# Reading the E62–R15 face of a YybH family protein

This site poses a mixed chemical problem. Target E62 is acidic and sits beside the bare G63. The strand from H64 to T68 offers backbone for pairing. F12, I32, L35, W59, L65 and F89 are apolar, yet charged R14, R15, D16, R37 and D92 lie close by. A binder has to cover greasy surface without leaving charges poorly matched.

The target is a YybH family protein from Actinomycetes, and the sequence shown may be only one domain of it. The binder is an antibody Fv, with a heavy and a light chain. No binding has been measured here: every structure and every effect is a computed prediction. Numbering simply counts along each chain as shown, not by an antibody scheme.

Target: MLDTVYEPEAVFVRRDGVRVSGAERRAANAGILALGRPIEVTPRQVHVAGDLALLIVDWSIEGHLAATATDVAKRGEDGLWRYVIDNPFGIDAP

Starting design: VH: QVQLLESGGKLVKPGGSLRLSCAASGFTFSNSYMIWIRQAPGKGLEWISYISSSGKTKIYADSLMGRFTISRDNAKNSLYLQMNSLRTEDTAVYYCARRGEIRINSPGENDDSFHWGQGTLVTVSS VL: DIVMTQSPLSLPVTPGEPASISCRSSQSLDDPLGVMFVEWYLQKPGQSPQLLIYLASNRASGVPDRFSGSGSGTDFTLKISRVEAEDAGVYYCMQALGYPLTFGGGTKVEIK

In the starting model, heavy E101, I102, I104 and N105 in CDR-H3 run along the strand, heavy Y33 covers E62 and G63, and light P32, L33, V35 and F37 in CDR-L1 cover the helix and neighbouring strands. Each mutant below is compared with the running best, which at first is this design.

## Around E62 and G63

The first mutant combines heavy Y33H in CDR-H1 with light A96S in CDR-L3. Y33 packs against target E62 and G63; A96 has no steady target contact. Together the mutations are predicted to enhance affinity, and both are carried forward. H33 keeps only the E62 contact, S96 grazes R37 and H64, heavy Y50 gains an H-bond to E62, and light Y99 now packs on R37. A smaller, more polar ring may suit the acidic E62 better, though A96S could contribute too.

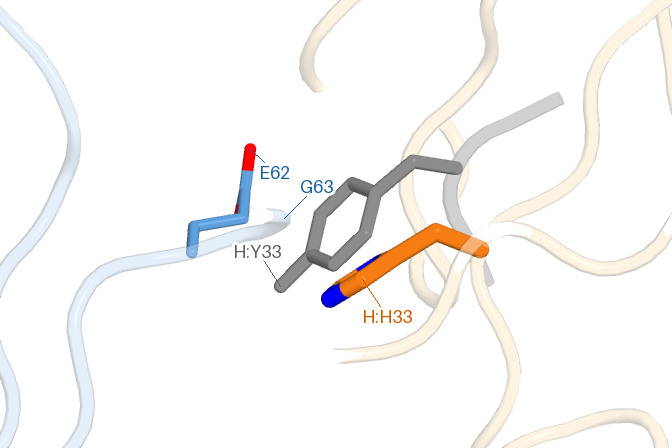
Heavy Y33H in close-up, with the old side chain in gray, the new one in orange, and target E62 and G63 in blue. In every panel, a dashed line is a polar contact in that particular model; the text follows the consensus of the predictions, so the two can differ.

The next mutant pairs heavy Y50V in CDR-H2 with light G34D in CDR-L1. Y50 H-bonds to target E62, while G34 lightly touches R14, R15 and D16. If both are introduced, the predicted verdict for binding is severe impairment, so the running best stands. The model no longer places the partners reliably, leaving no new contacts to read. Valine's side chain cannot replace the H-bond to E62, which may be part of the loss.

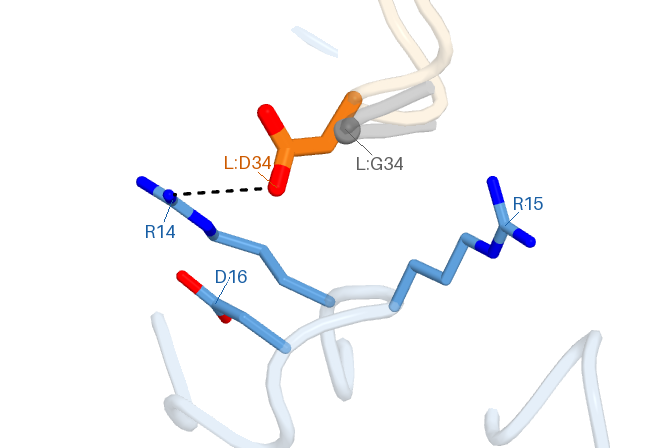
Light G34D in close-up, with target R14, R15 and D16.

Heavy E101T and N105Y both fall in CDR-H3. The side chain of E101 H-bonds to the backbone of target G63 and packs along G63 to A66; that of N105 H-bonds to the backbone of T68 and to D92, which it also packs against. So here's the deal with this double mutant: it is expected to bind far worse, and neither mutation is kept. Its pose is too uncertain to show what replaces those contacts. Threonine is shorter than glutamate and tyrosine bulkier than asparagine, so either swap could disturb the fit.

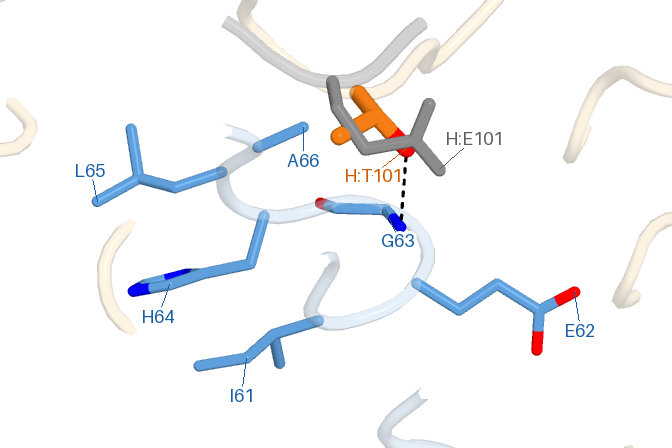
Heavy E101T in close-up, with target I61, E62, G63, H64, L65 and A66.

Two mutations then meet at target E62: heavy H33N, where H33 packs on it, and heavy Y50R, where Y50 H-bonds to it. Heavy H33N with Y50R in the binder — predicted to weaken binding to the target, so H33 and Y50 stay. Yet N33 forms an H-bond to E62 and R50 a salt bridge. Heavy N105 also gains packing on A67, while light Y99 loses its packing on R37. The new contacts at E62 do not explain the decline; the lost one at R37 may contribute.

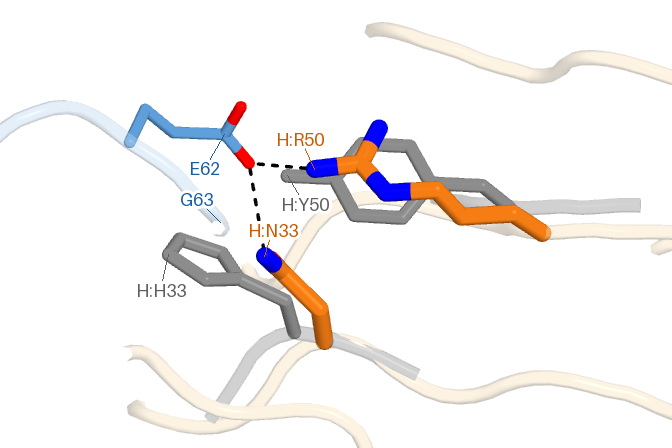
Heavy H33N and Y50R in close-up, with target E62 and G63.

Heavy R99E in CDR-H3 comes with light G34I in CDR-L1. R99 only grazes target G63, and G34 makes light contact with R14, R15 and D16. The pair is predicted to diminish affinity greatly, and the running best is unchanged. No dependable pose remains from which to read contacts. Isoleucine puts bulk where glycine has no side chain, and glutamate reverses a charge near E62; either could hurt.

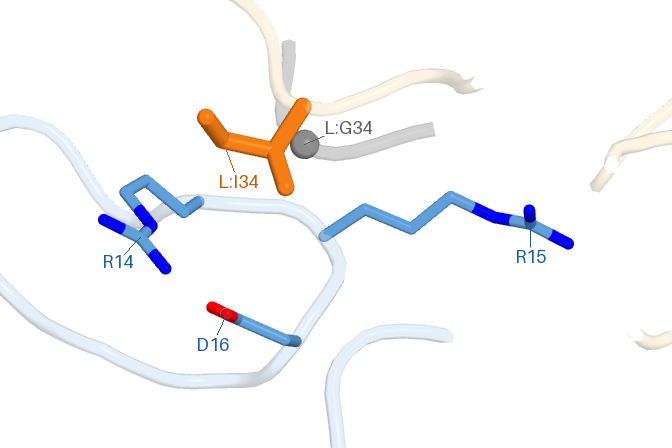
Light G34I in close-up, with target R14, R15 and D16.

## The light chain over the helix and H64

Light P32G in CDR-L1 is joined by light L97Y in CDR-L3. P32 packs on target A28, G31 and I32, and the backbone of L97 H-bonds to R37. If these are introduced, the predicted verdict for binding is essentially no change, and neither is carried forward. G32 only skims F12, R14 and A28, and light L33 loses its contact with P88. Y97 keeps the backbone H-bond and adds packing on L35, which may offset what the smaller glycine gives up.

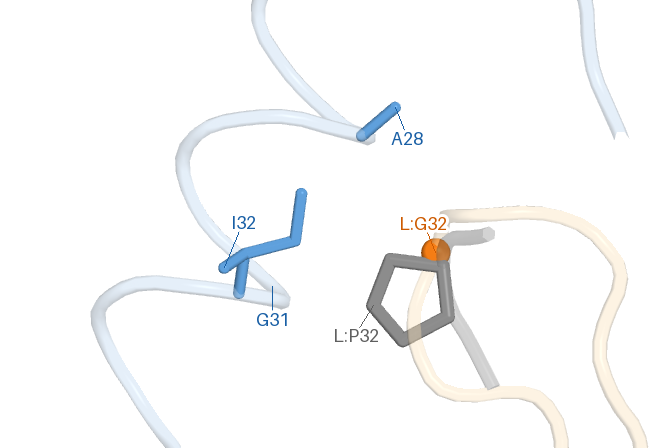
Light P32G in close-up, with target A28, G31 and I32.

A triple mutant brings heavy T57S in CDR-H2, light F37L in CDR-L1 and light L101Y in CDR-L3. T57 lightly touches target E62, F37 packs on H64 and L65, and L101 has no steady contact. So here's the deal with the triple mutant: it is predicted to bind the target better, and all three mutations join the running best. S57 still only brushes E62, and L37 keeps H64 but not L65. The side chain of Y101 H-bonds to the backbone of G63, something leucine cannot do, which may help. Heavy R103 and N105 also gain packing on A66 and A67.

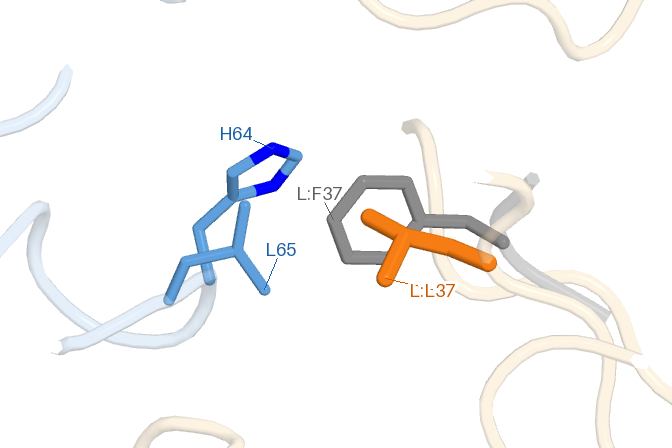
Light F37L in close-up, with target H64 and L65.

Light D31F and L33D are neighbours in CDR-L1. D31 H-bonds to target H64. L33 packs among F12, I32, W59, L65, P88 and F89, and its backbone pairs with that of R15. Light D31F with L33D in the binder — modelled as weakening binding to the target severely, so both original residues stay. The pose is not trustworthy enough to assign new contacts. A charged aspartate is probably a poor match for the apolar surroundings of L33, but D31F may also do damage.

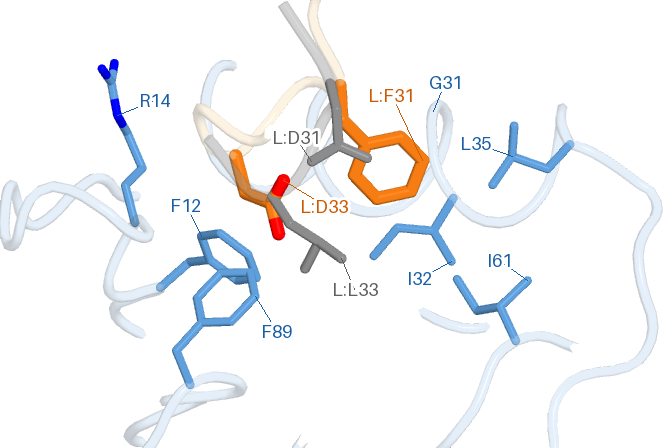
Light D31F and L33D in close-up, with target F12, R14, G31, I32, L35, I61 and F89.

Another triple mutant has heavy S57Y, heavy E101T and light L33I. S57 brushes target E62. E101 packs from E62 to A66 and its side chain H-bonds to the backbone of G63, while L33 fills the same apolar surroundings as before. The combination is predicted to diminish affinity greatly, and none of it is kept. Again the model settles on no reliable arrangement. Isoleucine is still apolar, so polarity does not explain a fault at L33; losing the longer, charged E101 may matter, but the three effects cannot be separated.

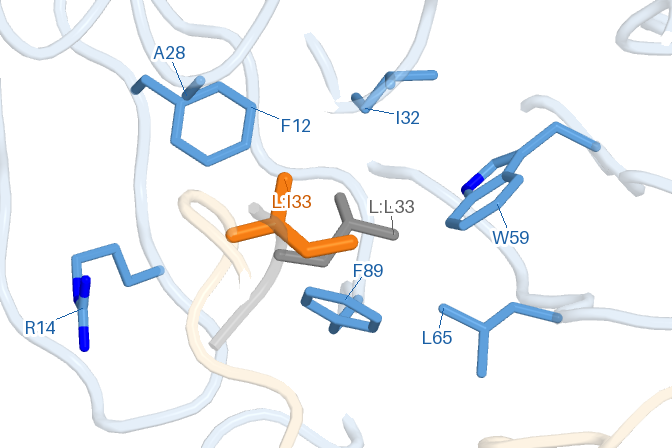
Light L33I in close-up, with target F12, R14, A28, I32, W59, L65 and F89.

## CDR-H3 on the strand, CDR-L1 near R15

Heavy I102Q and I104F both lie in CDR-H3. I102 packs on target L65 and pairs backbone to backbone with H64 and A66. I104 pairs likewise with A66 and packs on R15, A67 and F89. If this double mutant is introduced, the predicted verdict for binding is about no change, and the isoleucines remain. Q102 loses the packing but keeps its pairing; F104 keeps its own and trades A67 for L65. Heavy N105 swaps its H-bonds to D92 and the T68 backbone for one to T68 itself. The preserved backbone pairing may explain the tolerance.

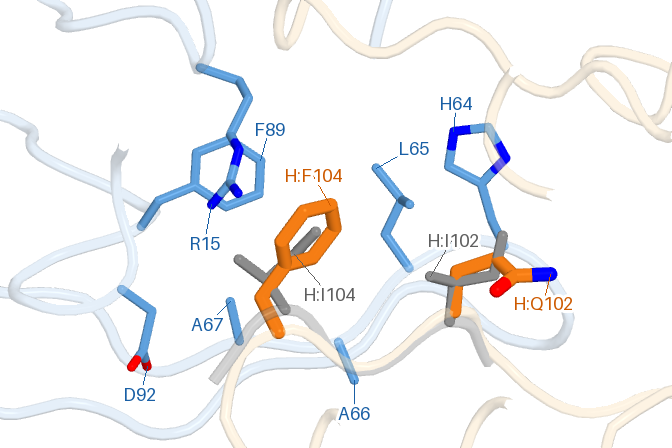
Heavy I102Q and I104F in close-up, with target R15, H64, L65, A66, A67, F89 and D92.

Three light-chain mutations follow: G34L, V35M and L97Q. G34 grazes target R14, R15 and D16, V35 packs on R15 and L65, and the backbone of L97 H-bonds to R37. So here's the deal with this mutant: it is expected to bind far worse, and nothing is carried forward. L34 packs on R15 and D16, M35 adds F89, and the backbone H-bond of Q97 goes to H64 instead. However, light D31 loses its H-bond to H64, light L33 its backbone pairing with R15, and heavy R103 its packing on A66. The added bulk may cost more polar contact than its packing repays.

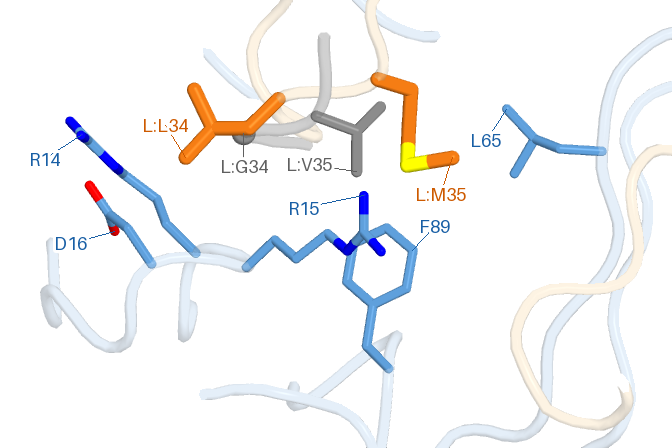
Light G34L and V35M in close-up, with target R14, R15, D16, L65 and F89.

Heavy I104R now combines with light D31W and Y99K. I104 packs on target R15, A67 and F89 and pairs with the A66 backbone; D31 H-bonds to H64; Y99 packs on R37. Heavy I104R with light D31W and Y99K in the binder — predicted to weaken binding to the target severely, leaving the running best as it is. No confident contacts can be assigned. Two of the changes put positive charge near target arginines, a likely source of repulsion.

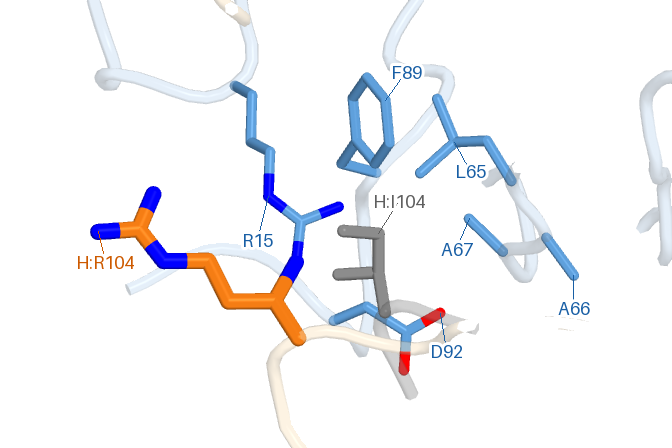
Heavy I104R in close-up, with target R15, L65, A66, A67, F89 and D92.

Heavy I104V sits beside heavy N105I. I104 has the contacts just described. N105 packs on target A67, and its side chain H-bonds to the backbone of T68 and F89 and to D92. The pair is predicted to diminish affinity, and the running best stays. V104 keeps its pairing with A66 and its packing on R15 and F89 but loses A67; I105 packs on T68 and D92. Isoleucine's side chain cannot form the H-bonds of asparagine, a plausible reason for the decline.

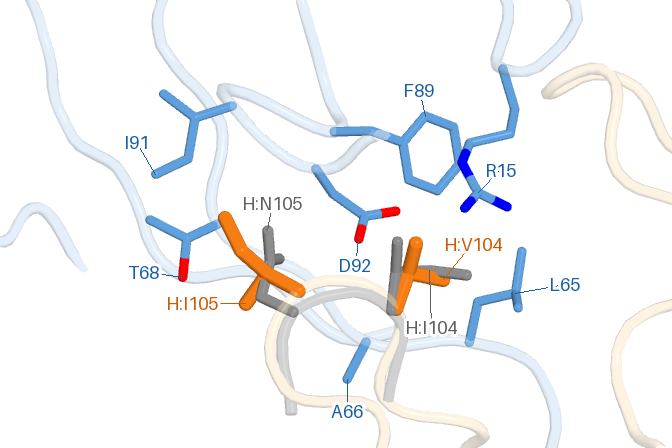
Heavy I104V and N105I in close-up, with target R15, L65, A66, T68, F89, I91 and D92.

## E62 and G63 revisited

Heavy H33Y, a return to the starting residue, is combined with light Y101L, another reversion. H33 packs on target E62, and the side chain of Y101 H-bonds to the backbone of G63. If both are introduced, the predicted verdict for binding is severe impairment, and neither is kept. Y33 regains packing on both E62 and G63, but L101 has no steady contact. Heavy R103 also loses A66, and light L33 loses P88. The missing H-bond from Y101 may weigh more than the extra packing.

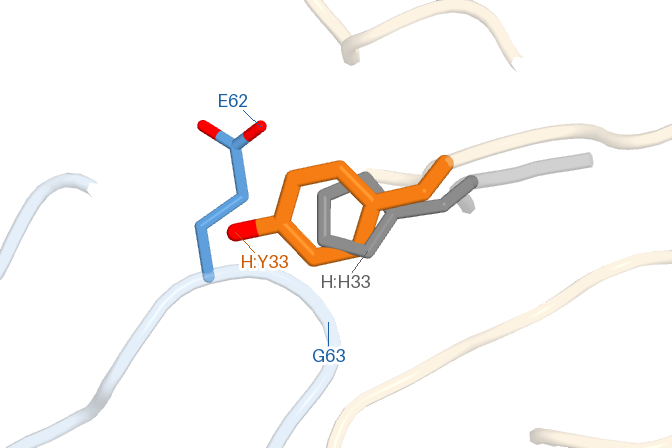
Heavy H33Y in close-up, with target E62 and G63.

Heavy S57T restores another starting residue, alongside heavy D111K in CDR-H3 and light D30L in CDR-L1. S57 only brushes target E62; D111 and D30 have no steady target contact. So here's the deal with this triple mutant: it is predicted to bind the target better, and all three mutations are carried forward. T57 now H-bonds to E62, L30 skims R14, and light D31 adds packing on H64. The polar contact at E62 may help, but K111 still has no steady target contact, so its share is unexplained.

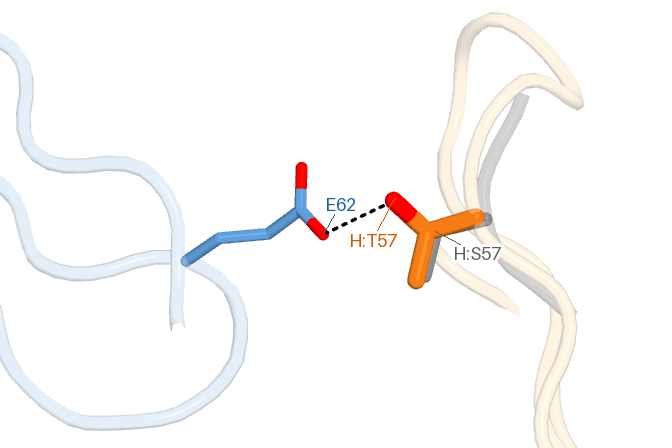
Heavy S57T in close-up, with target E62.

## The final design

This last mutant is the overall best, and it is predicted to bind far better than the starting design. It differs from the start by heavy Y33H and D111K, and by light D30L, F37L, A96S and L101Y.

Final design: VH: QVQLLESGGKLVKPGGSLRLSCAASGFTFSNSHMIWIRQAPGKGLEWISYISSSGKTKIYADSLMGRFTISRDNAKNSLYLQMNSLRTEDTAVYYCARRGEIRINSPGENKDSFHWGQGTLVTVSS VL: DIVMTQSPLSLPVTPGEPASISCRSSQSLLDPLGVMLVEWYLQKPGQSPQLLIYLASNRASGVPDRFSGSGSGTDFTLKISRVEAEDAGVYYCMQSLGYPYTFGGGTKVEIK

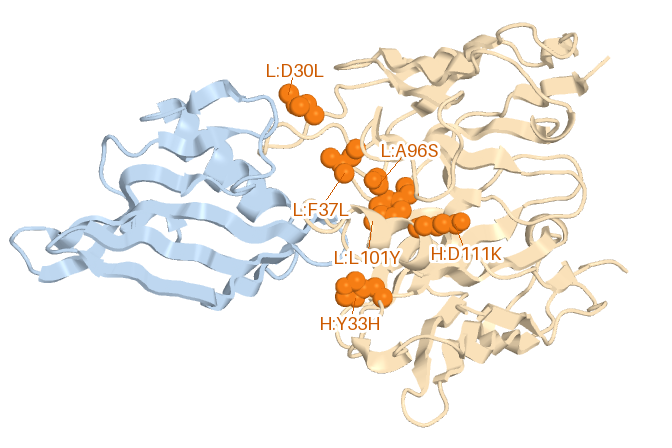
The whole final complex, with the target in pale blue, the binder in pale orange, and side chains that differ from the start as orange spheres.

## What this target wants from a binder

Around target E62, the predictions favor polar side chains: histidine at heavy 33, tyrosine at 50 and threonine at 57. More contact or a salt bridge is not enough by itself, as the tyrosine at 33 and the arginine at 50 suggest. Near G63, they favor glutamate at heavy 101 and tyrosine at light 101, whose side chains H-bond to its backbone.

Along the strand, backbone pairing by heavy 102 and 104 recurs. Position 104 favors a sizeable apolar residue: phenylalanine is tolerated alongside I102Q, whereas arginine and the smaller valine appear only in weaker mutants. Asparagine at heavy 105 is favored over tyrosine or isoleucine.

On the light chain, the predictions favor leucine at 33, aspartate at 31 facing H64, and glycine at 34, where aspartate, isoleucine and leucine all appear in much weaker mutants. Proline at 32 looks more negotiable. Tyrosine at 99 suits R37 better than lysine seems to.

The things to avoid are added bulk at light 34, charge in the apolar pocket, positive charge beside the target's arginines, and the loss of side chains that H-bond to the target. Most of these mutations were tried in combination, so each lesson about a single position remains tentative.